# A nanobody against TsaE

The starting design is a 116-residue nanobody (VHH) directed at TsaE, a tRNA threonylcarbamoyladenosine biosynthesis protein from Alphaproteobacteria. All structures and binding outcomes here are computed predictions, not measurements.

Target: MSASPQPRSPSHAVIEIALPGPGDTAALAGVVAGVAGRGDVIGLSGDLGAGKTTFARAFIYARDEAAGASVHEEVPSPTFTLVQIYQCGDVPVWHFDLFRIARPEDAIELGIDEAFSTAISLIEWPERLGSLCPRDRLDIRLEMVDGGAARKARLTGHGSWAARLGRLDLHG

Starting nanobody: QLQLVESGGGLVQAGGSLRLSCTASGSTAAMGWFRQGPGKEREFVAVIYWLLDRAYYVDSVKGRFTISRDNAKNTLYLQMNSLKSEDTAVYYCAAKPSIYDNRIYWGKGTRVTVSS

The two are predicted to dock like this:
């Protein structure tokens, strides 16, 4: 029996969370990192400066710490590189920035199919994937509020994430 | 140990042109240019992705700068036309050897000064 989406879950679930400072973005990333596994796809959307790379960095750091790492690899924005791969123990994390791709098929040349089957995929600008974006995914939309002083997040769980999202420990 | 050597910087009057060169010592999946102006952080300028066979530019240089390559010489070029004082910066060549290598290799930079 494969780990598939819950049959009686809603078609999606939505949670909104206030993120008054960068520490709150990092805390959210840590919670999601604690439950993510091989094959999971996490889309990070929002305008430039909304905190997508901050989330991705904190996610990767949390996975590294859970795997016993005491020193963190730098996690720069993959705007130039388009893809960066972090080993984080036994399940790698592939961090994509698709802002600059011209067509969804460009992501295949970056190895996104390999990432979907072997790794956790963190994808900035996931809307650039169009129909290639997996139906079983977590979408996290980050928005600047209070003139850029704070953020908020809208988490949308599709497929298996519709039920999994409700089980996240977000009470903090 | 990918080595990147830039050349072609100099002093030029506004409206003028310069051509930057960057020679790489080995294979790359992407090569590009960044720049760092006085008191500013390093910013993206242009990139060619060999895997995607595409060039991309920051909006502020579109139509004025052209990135190109000569595969036989393993050399990247940046043709900079209609230069503005805002283009004054140290220009750095950058390269990514493959999609599996997170490391960005950097040249030492070449200085471009645009006088008005």

Numbering runs sequentially along each chain, without an antibody scheme. The binder's Phe34, Val47, Ala94 and Ile104 gather around Phe80 in a target loop. Binder Tyr49, Lys96 and Asn102 hydrogen-bond to the backbone of this loop and the following strand. On one flank, binder Tyr100 lies against target Ile85 and Trp94, while elsewhere binder Leu52 meets an acidic target helix.

Each mutant is compared with the baseline, the best design so far.

## Tyr100→Leu

Tyr100→Leu is strongly disfavored by the calculation. The tyrosine rests on target Ile85 and Trp94 and hydrogen-bonds to target Glu114. Leucine has neither ring nor hydroxyl, which may explain the loss, but the mutant cannot be placed reliably on the target.

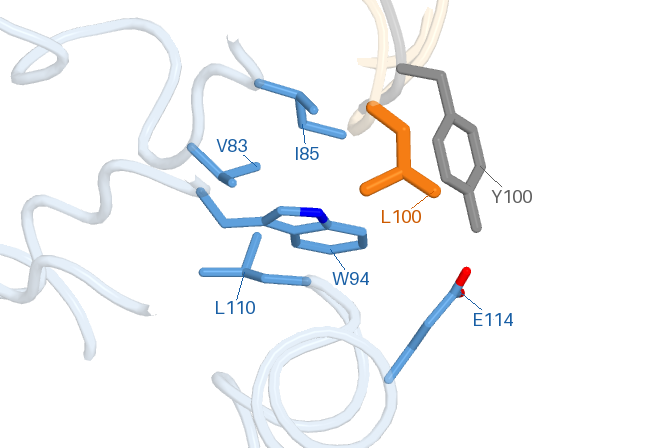
Tyr100→Leu near target Ile85, Trp94 and Glu114, with the old side chain gray, the new one orange and target residues blue. The close-ups each come from a single predicted structure, whose polar contacts are dashed; the description keeps to bonds found in a majority of the models.

## Arg54→Glu

The calculation is essentially indifferent to Arg54→Glu, so arginine stays. Arginine touches target Ala102 but lies near the positive target Arg103, whereas glutamate lies near the negative target Asp106. One repulsion seems to replace another.

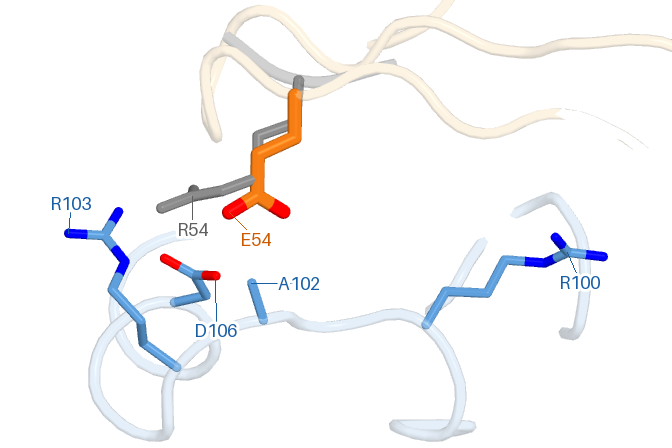
Arg54→Glu with target Ala102, Arg103 and Asp106.

## Tyr100→Val

Tyr100→Val is disfavored, and no dependable bound arrangement emerges. Valine, like leucine, cannot hydrogen-bond to target Glu114, suggesting that hydrophobicity alone is insufficient here.

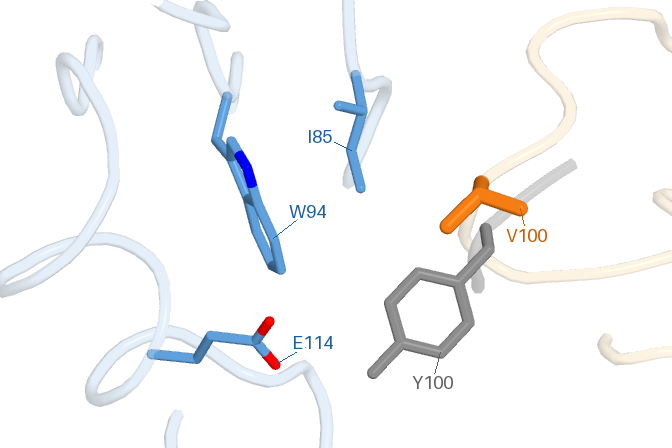
Tyr100→Val with target Ile85, Trp94 and Glu114.

## Ile104→Phe

The calculation strongly disfavors Ile104→Phe. Isoleucine fits against target Phe80 and Thr81. A larger, rigid ring may crowd that loop, although the mutant's placement is too uncertain to show this.

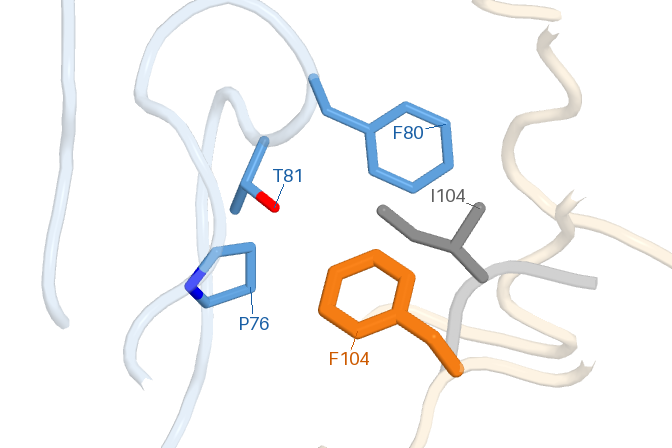
Ile104→Phe with target Pro76, Phe80 and Thr81.

## Tyr49→Leu/Lys96→Leu

The double mutant Tyr49→Leu/Lys96→Leu is heavily disfavored. Binder Tyr49 and Lys96 hydrogen-bond to the target backbone at Phe80 and Val83, respectively, which leucine side chains cannot do. No reliable complex is predicted, and the loss cannot be assigned to either substitution alone.

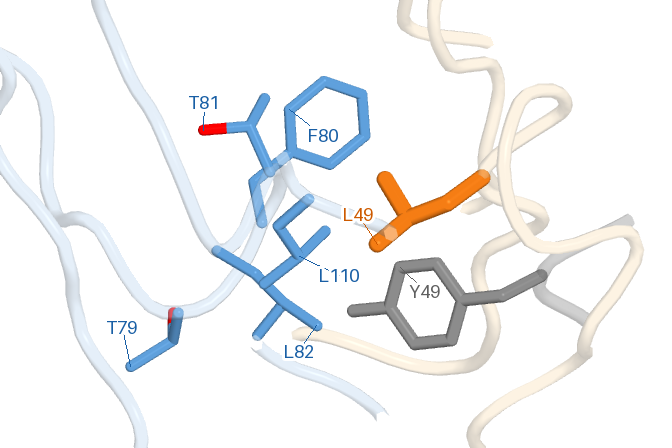
Tyr49→Leu with target Thr79, Phe80 and Leu82.

## Leu52→Lys

Leu52→Lys makes little difference to the calculation and is not retained. Leucine leans on target Asp106 and Glu109, but lysine finds no lasting partner despite its complementary charge. Binder Tyr56 gains contact with target Ile101 and a hydrogen bond to target Asp106, perhaps compensating.

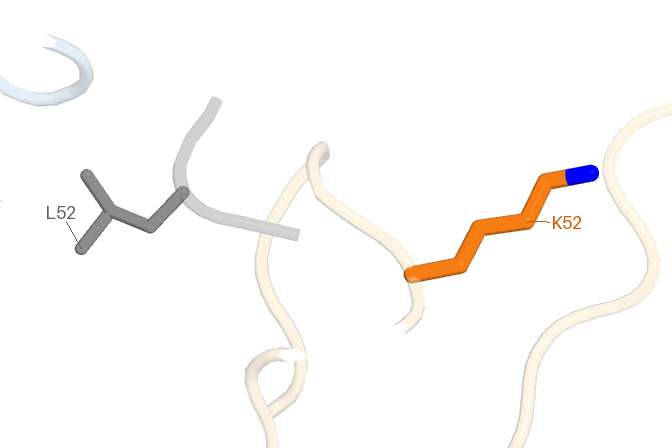
Leu52→Lys, with the old binder laid onto the new pose and no target residue close enough to draw.

## Trp50→Ile/Leu52→Ile

Trp50→Ile/Leu52→Ile is favored by the calculation and becomes the baseline. Position 50 has no persistent target contact before or after, and Ile52 meets target Asp106 and Glu109 as leucine does. Binder Tyr49 gains a hydrogen bond to the backbone of target Thr79. The β-branched residues may subtly reshape their loop, but their separate contributions are unknown.

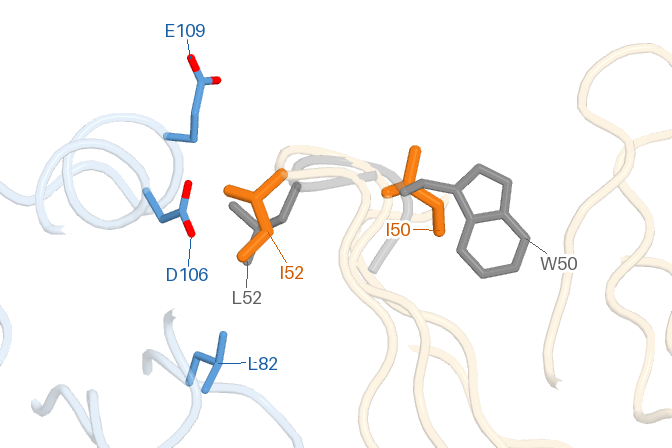
Trp50→Ile/Leu52→Ile with target Leu82, Asp106 and Glu109.

## Arg54→Val

The calculation strongly favors Arg54→Val, which is carried forward. In the preceding baseline, arginine touches target Ala102 and forms a salt bridge with target Asp106, yet remains near target Arg103. Valine only grazes target Arg100, Ala102 and Asp106, while binder Ile52 gains contact with target Ile101. A compact, neutral side chain appears to suit this patch of mixed charge, even at the price of a salt bridge.

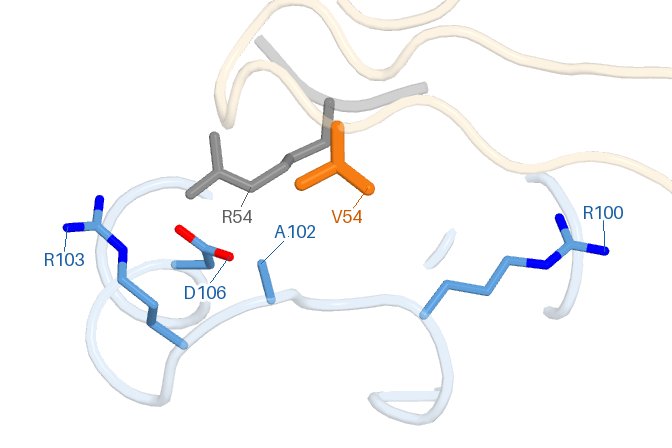
Arg54→Val with target Arg100, Ala102, Arg103 and Asp106.

## Val54→Ser/Lys96→Arg

Together, Val54→Ser/Lys96→Arg are disfavored. Serine makes no sustained contact, and binder Ile52 loses target Ile101. Arg96 preserves lysine's contacts and adds a hydrogen bond to the backbone of target Thr81. Lost packing may outweigh the added bond, though either substitution could be responsible.

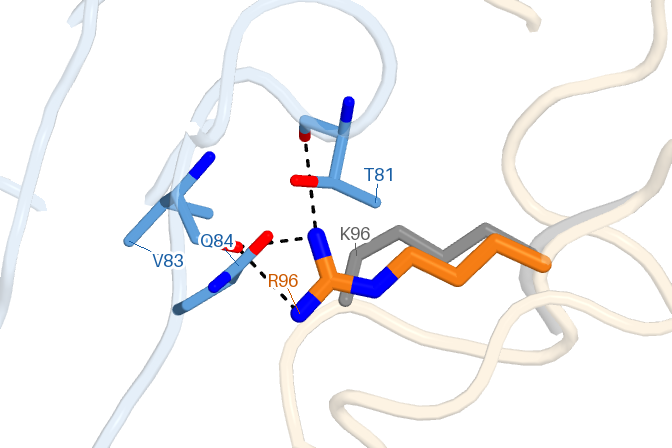
Lys96→Arg with target Thr81, Val83 and Gln84.

## Tyr49→Asp/Val54→Trp

Tyr49→Asp/Val54→Trp is disfavored by a wide margin. The baseline tyrosine lies against target Phe80, Leu82 and Arg100, and hydrogen-bonds to that arginine and to the target backbone at Thr79 and Phe80. Aspartate scarcely reaches target Leu82 and Leu110.

Trp54 does contact target Leu82 and Arg100, bonding to the latter's backbone, but binder Lys96 loses its bond to target Val83, among other shifts. The tryptophan apparently cannot replace what is lost, although the two effects are not separated.

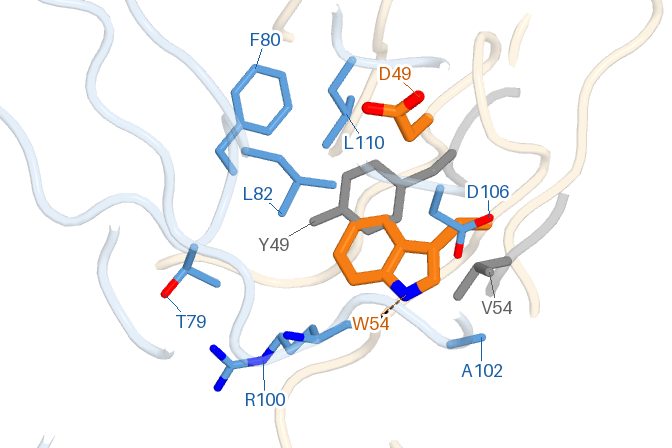
Tyr49→Asp/Val54→Trp with target Phe80, Leu82, Arg100 and Leu110.

## Val54→Glu

Val54→Glu is strongly disfavored by the calculation. Valine's light contacts give way to a carboxylate near target Asp106, and binder Ile52 again parts from target Ile101. Since glutamate and arginine perform alike in the earlier comparison, either charge seems a poor fit here.

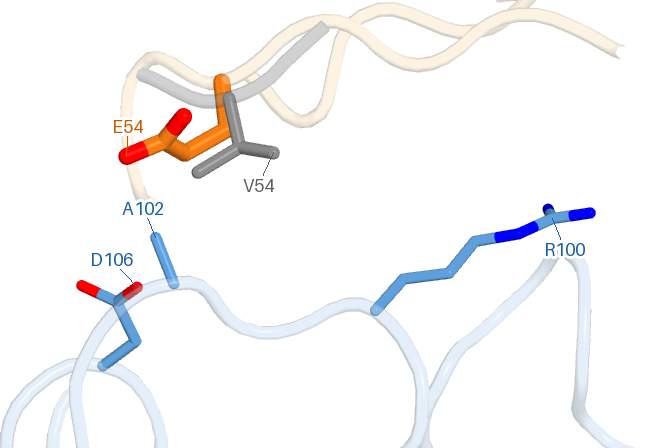
Val54→Glu with target Arg100, Ala102 and Asp106.

## Tyr49→Trp

The calculation disfavors Tyr49→Trp. The indole keeps the backbone hydrogen bond to target Phe80 and touches target Thr81, Leu82 and Leu110, but the bonds to target Thr79 and Arg100 disappear. Binder Phe44 and Ile52 also lose target Arg100 and Ile101, respectively. The larger ring seems only a partial substitute.

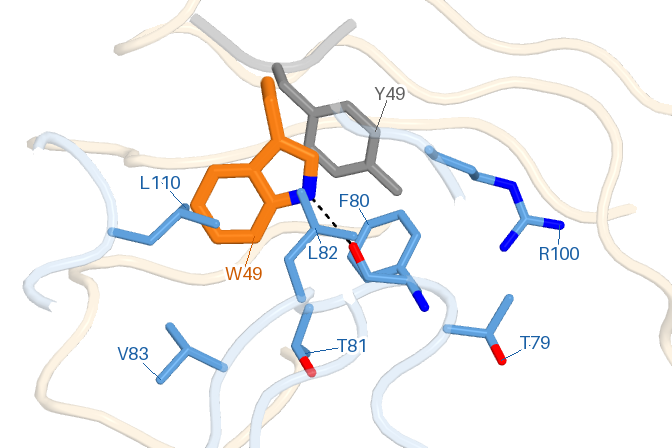
Tyr49→Trp with target Phe80, Leu82, Arg100 and Leu110.

## Val47→Pro

Val47→Pro is disfavored. Both residues contact target Phe80, but with proline, binder Tyr49 loses its hydrogen bonds to target Phe80 and Arg100, and binder Phe44 leaves that arginine. Proline's constrained backbone and missing amide hydrogen may distort the strand that positions these neighbors.

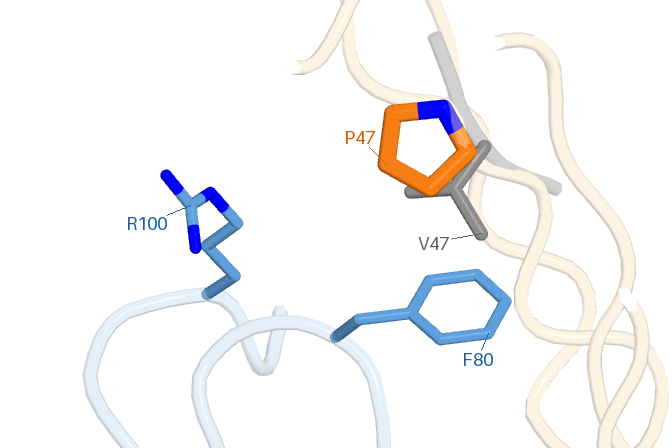
Val47→Pro with target Phe80 and Arg100.

## Tyr49→Met

Tyr49→Met is heavily disfavored. Methionine touches target Thr81 and Leu82 but makes none of tyrosine's hydrogen bonds. Binder Phe44 also loses target Arg100, and binder Ile104 loses target Thr81. Taken with tryptophan's smaller penalty, this suggests a preference for a ring that can hydrogen-bond.

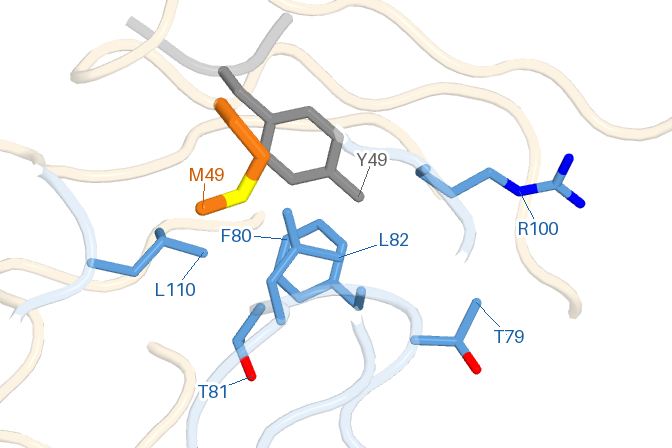
Tyr49→Met with target Phe80, Thr81, Leu82 and Arg100.

## Ala55→Ile

The calculation favors Ala55→Ile, and it joins the baseline. Neither residue is in lasting contact with the target, so the contacts do not explain the gain.

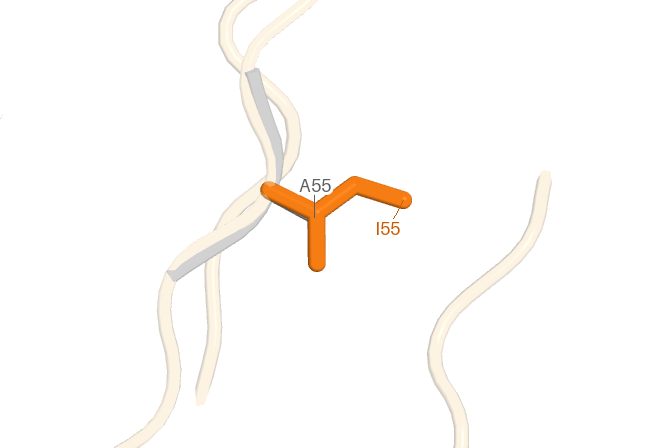
Ala55→Ile, with no target residue near enough to draw.

## Gly32→Ala

Gly32→Ala is disfavored by the calculation. Glycine only brushes target Phe80, whereas alanine presses against it, and binder Phe44 loses contact with that ring. The added methyl may disturb how the ring is seated, a cost apparently not repaid by a hydrogen bond gained between binder Asn102 and target Glu73.

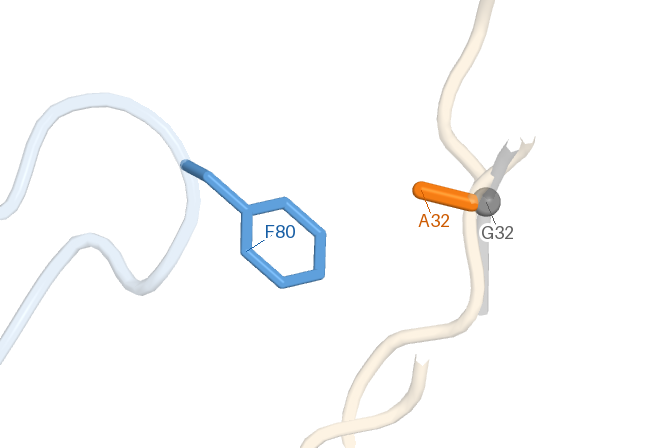
Gly32→Ala with target Phe80.

## Ile99→Trp

The calculation strongly disfavors Ile99→Trp. Isoleucine sits on a hydrophobic patch formed by target Val83, Trp94 and Leu110. Tryptophan trades target Trp94 for Leu82 and bonds to the backbone of target Glu109, while binder Ile52 loses target Ile101. Its bulk probably fits the patch less well.

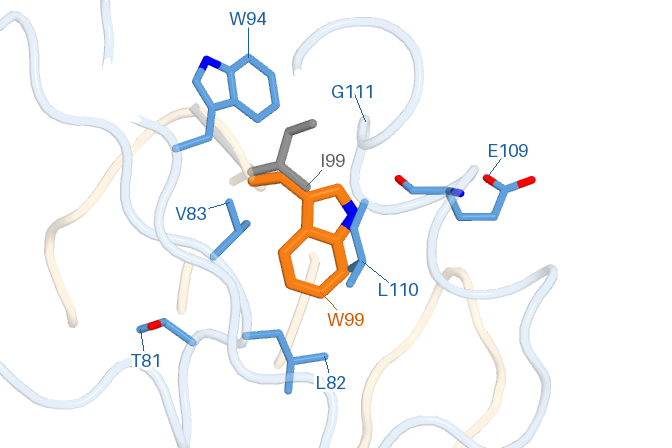
Ile99→Trp with target Leu82, Val83, Trp94, Glu109 and Leu110.

## The resulting design

The best design carries Trp50→Ile/Leu52→Ile/Arg54→Val/Ala55→Ile. It is strongly favored over the start, and its interface is predicted with confidence.

Final nanobody: QLQLVESGGGLVQAGGSLRLSCTASGSTAAMGWFRQGPGKEREFVAVIYILIDVIYYVDSVKGRFTISRDNAKNTLYLQMNSLKSEDTAVYYCAAKPSIYDNRIYWGKGTRVTVSS

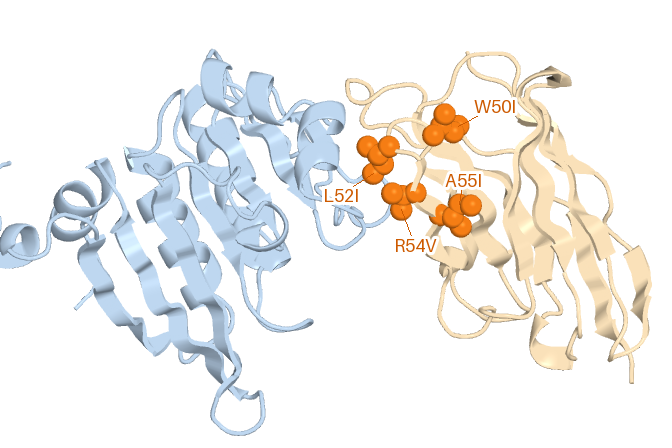
The final complex, with the target pale blue, the binder pale orange and side chains that differ from the start as orange spheres.

## What TsaE wants from a binder

The predictions favor a hydrophobic seat for target Phe80, formed by binder Phe34, Phe44, Val47, Tyr49 and Ile104, with glycine leaving room at 32. Binder Tyr49, Lys96 and Asn102 supply hydrogen bonds to the target backbone. At binder positions 49 and 100, tyrosine, which combines a ring with a hydroxyl, outperforms every replacement tried. At 99, medium-sized isoleucine suits the patch of target Val83, Trp94 and Leu110.

Near the charged target residues Arg100, Arg103 and Asp106, the predictions prefer a small, neutral valine at binder position 54, accompanied by isoleucine at 55 and the jointly tested isoleucines at 50 and 52. They argue against charge at 54, proline at 47, nonaromatic replacements at 49 or 100, and added bulk at 32, 99 or 104, even where a change brings a new hydrogen bond.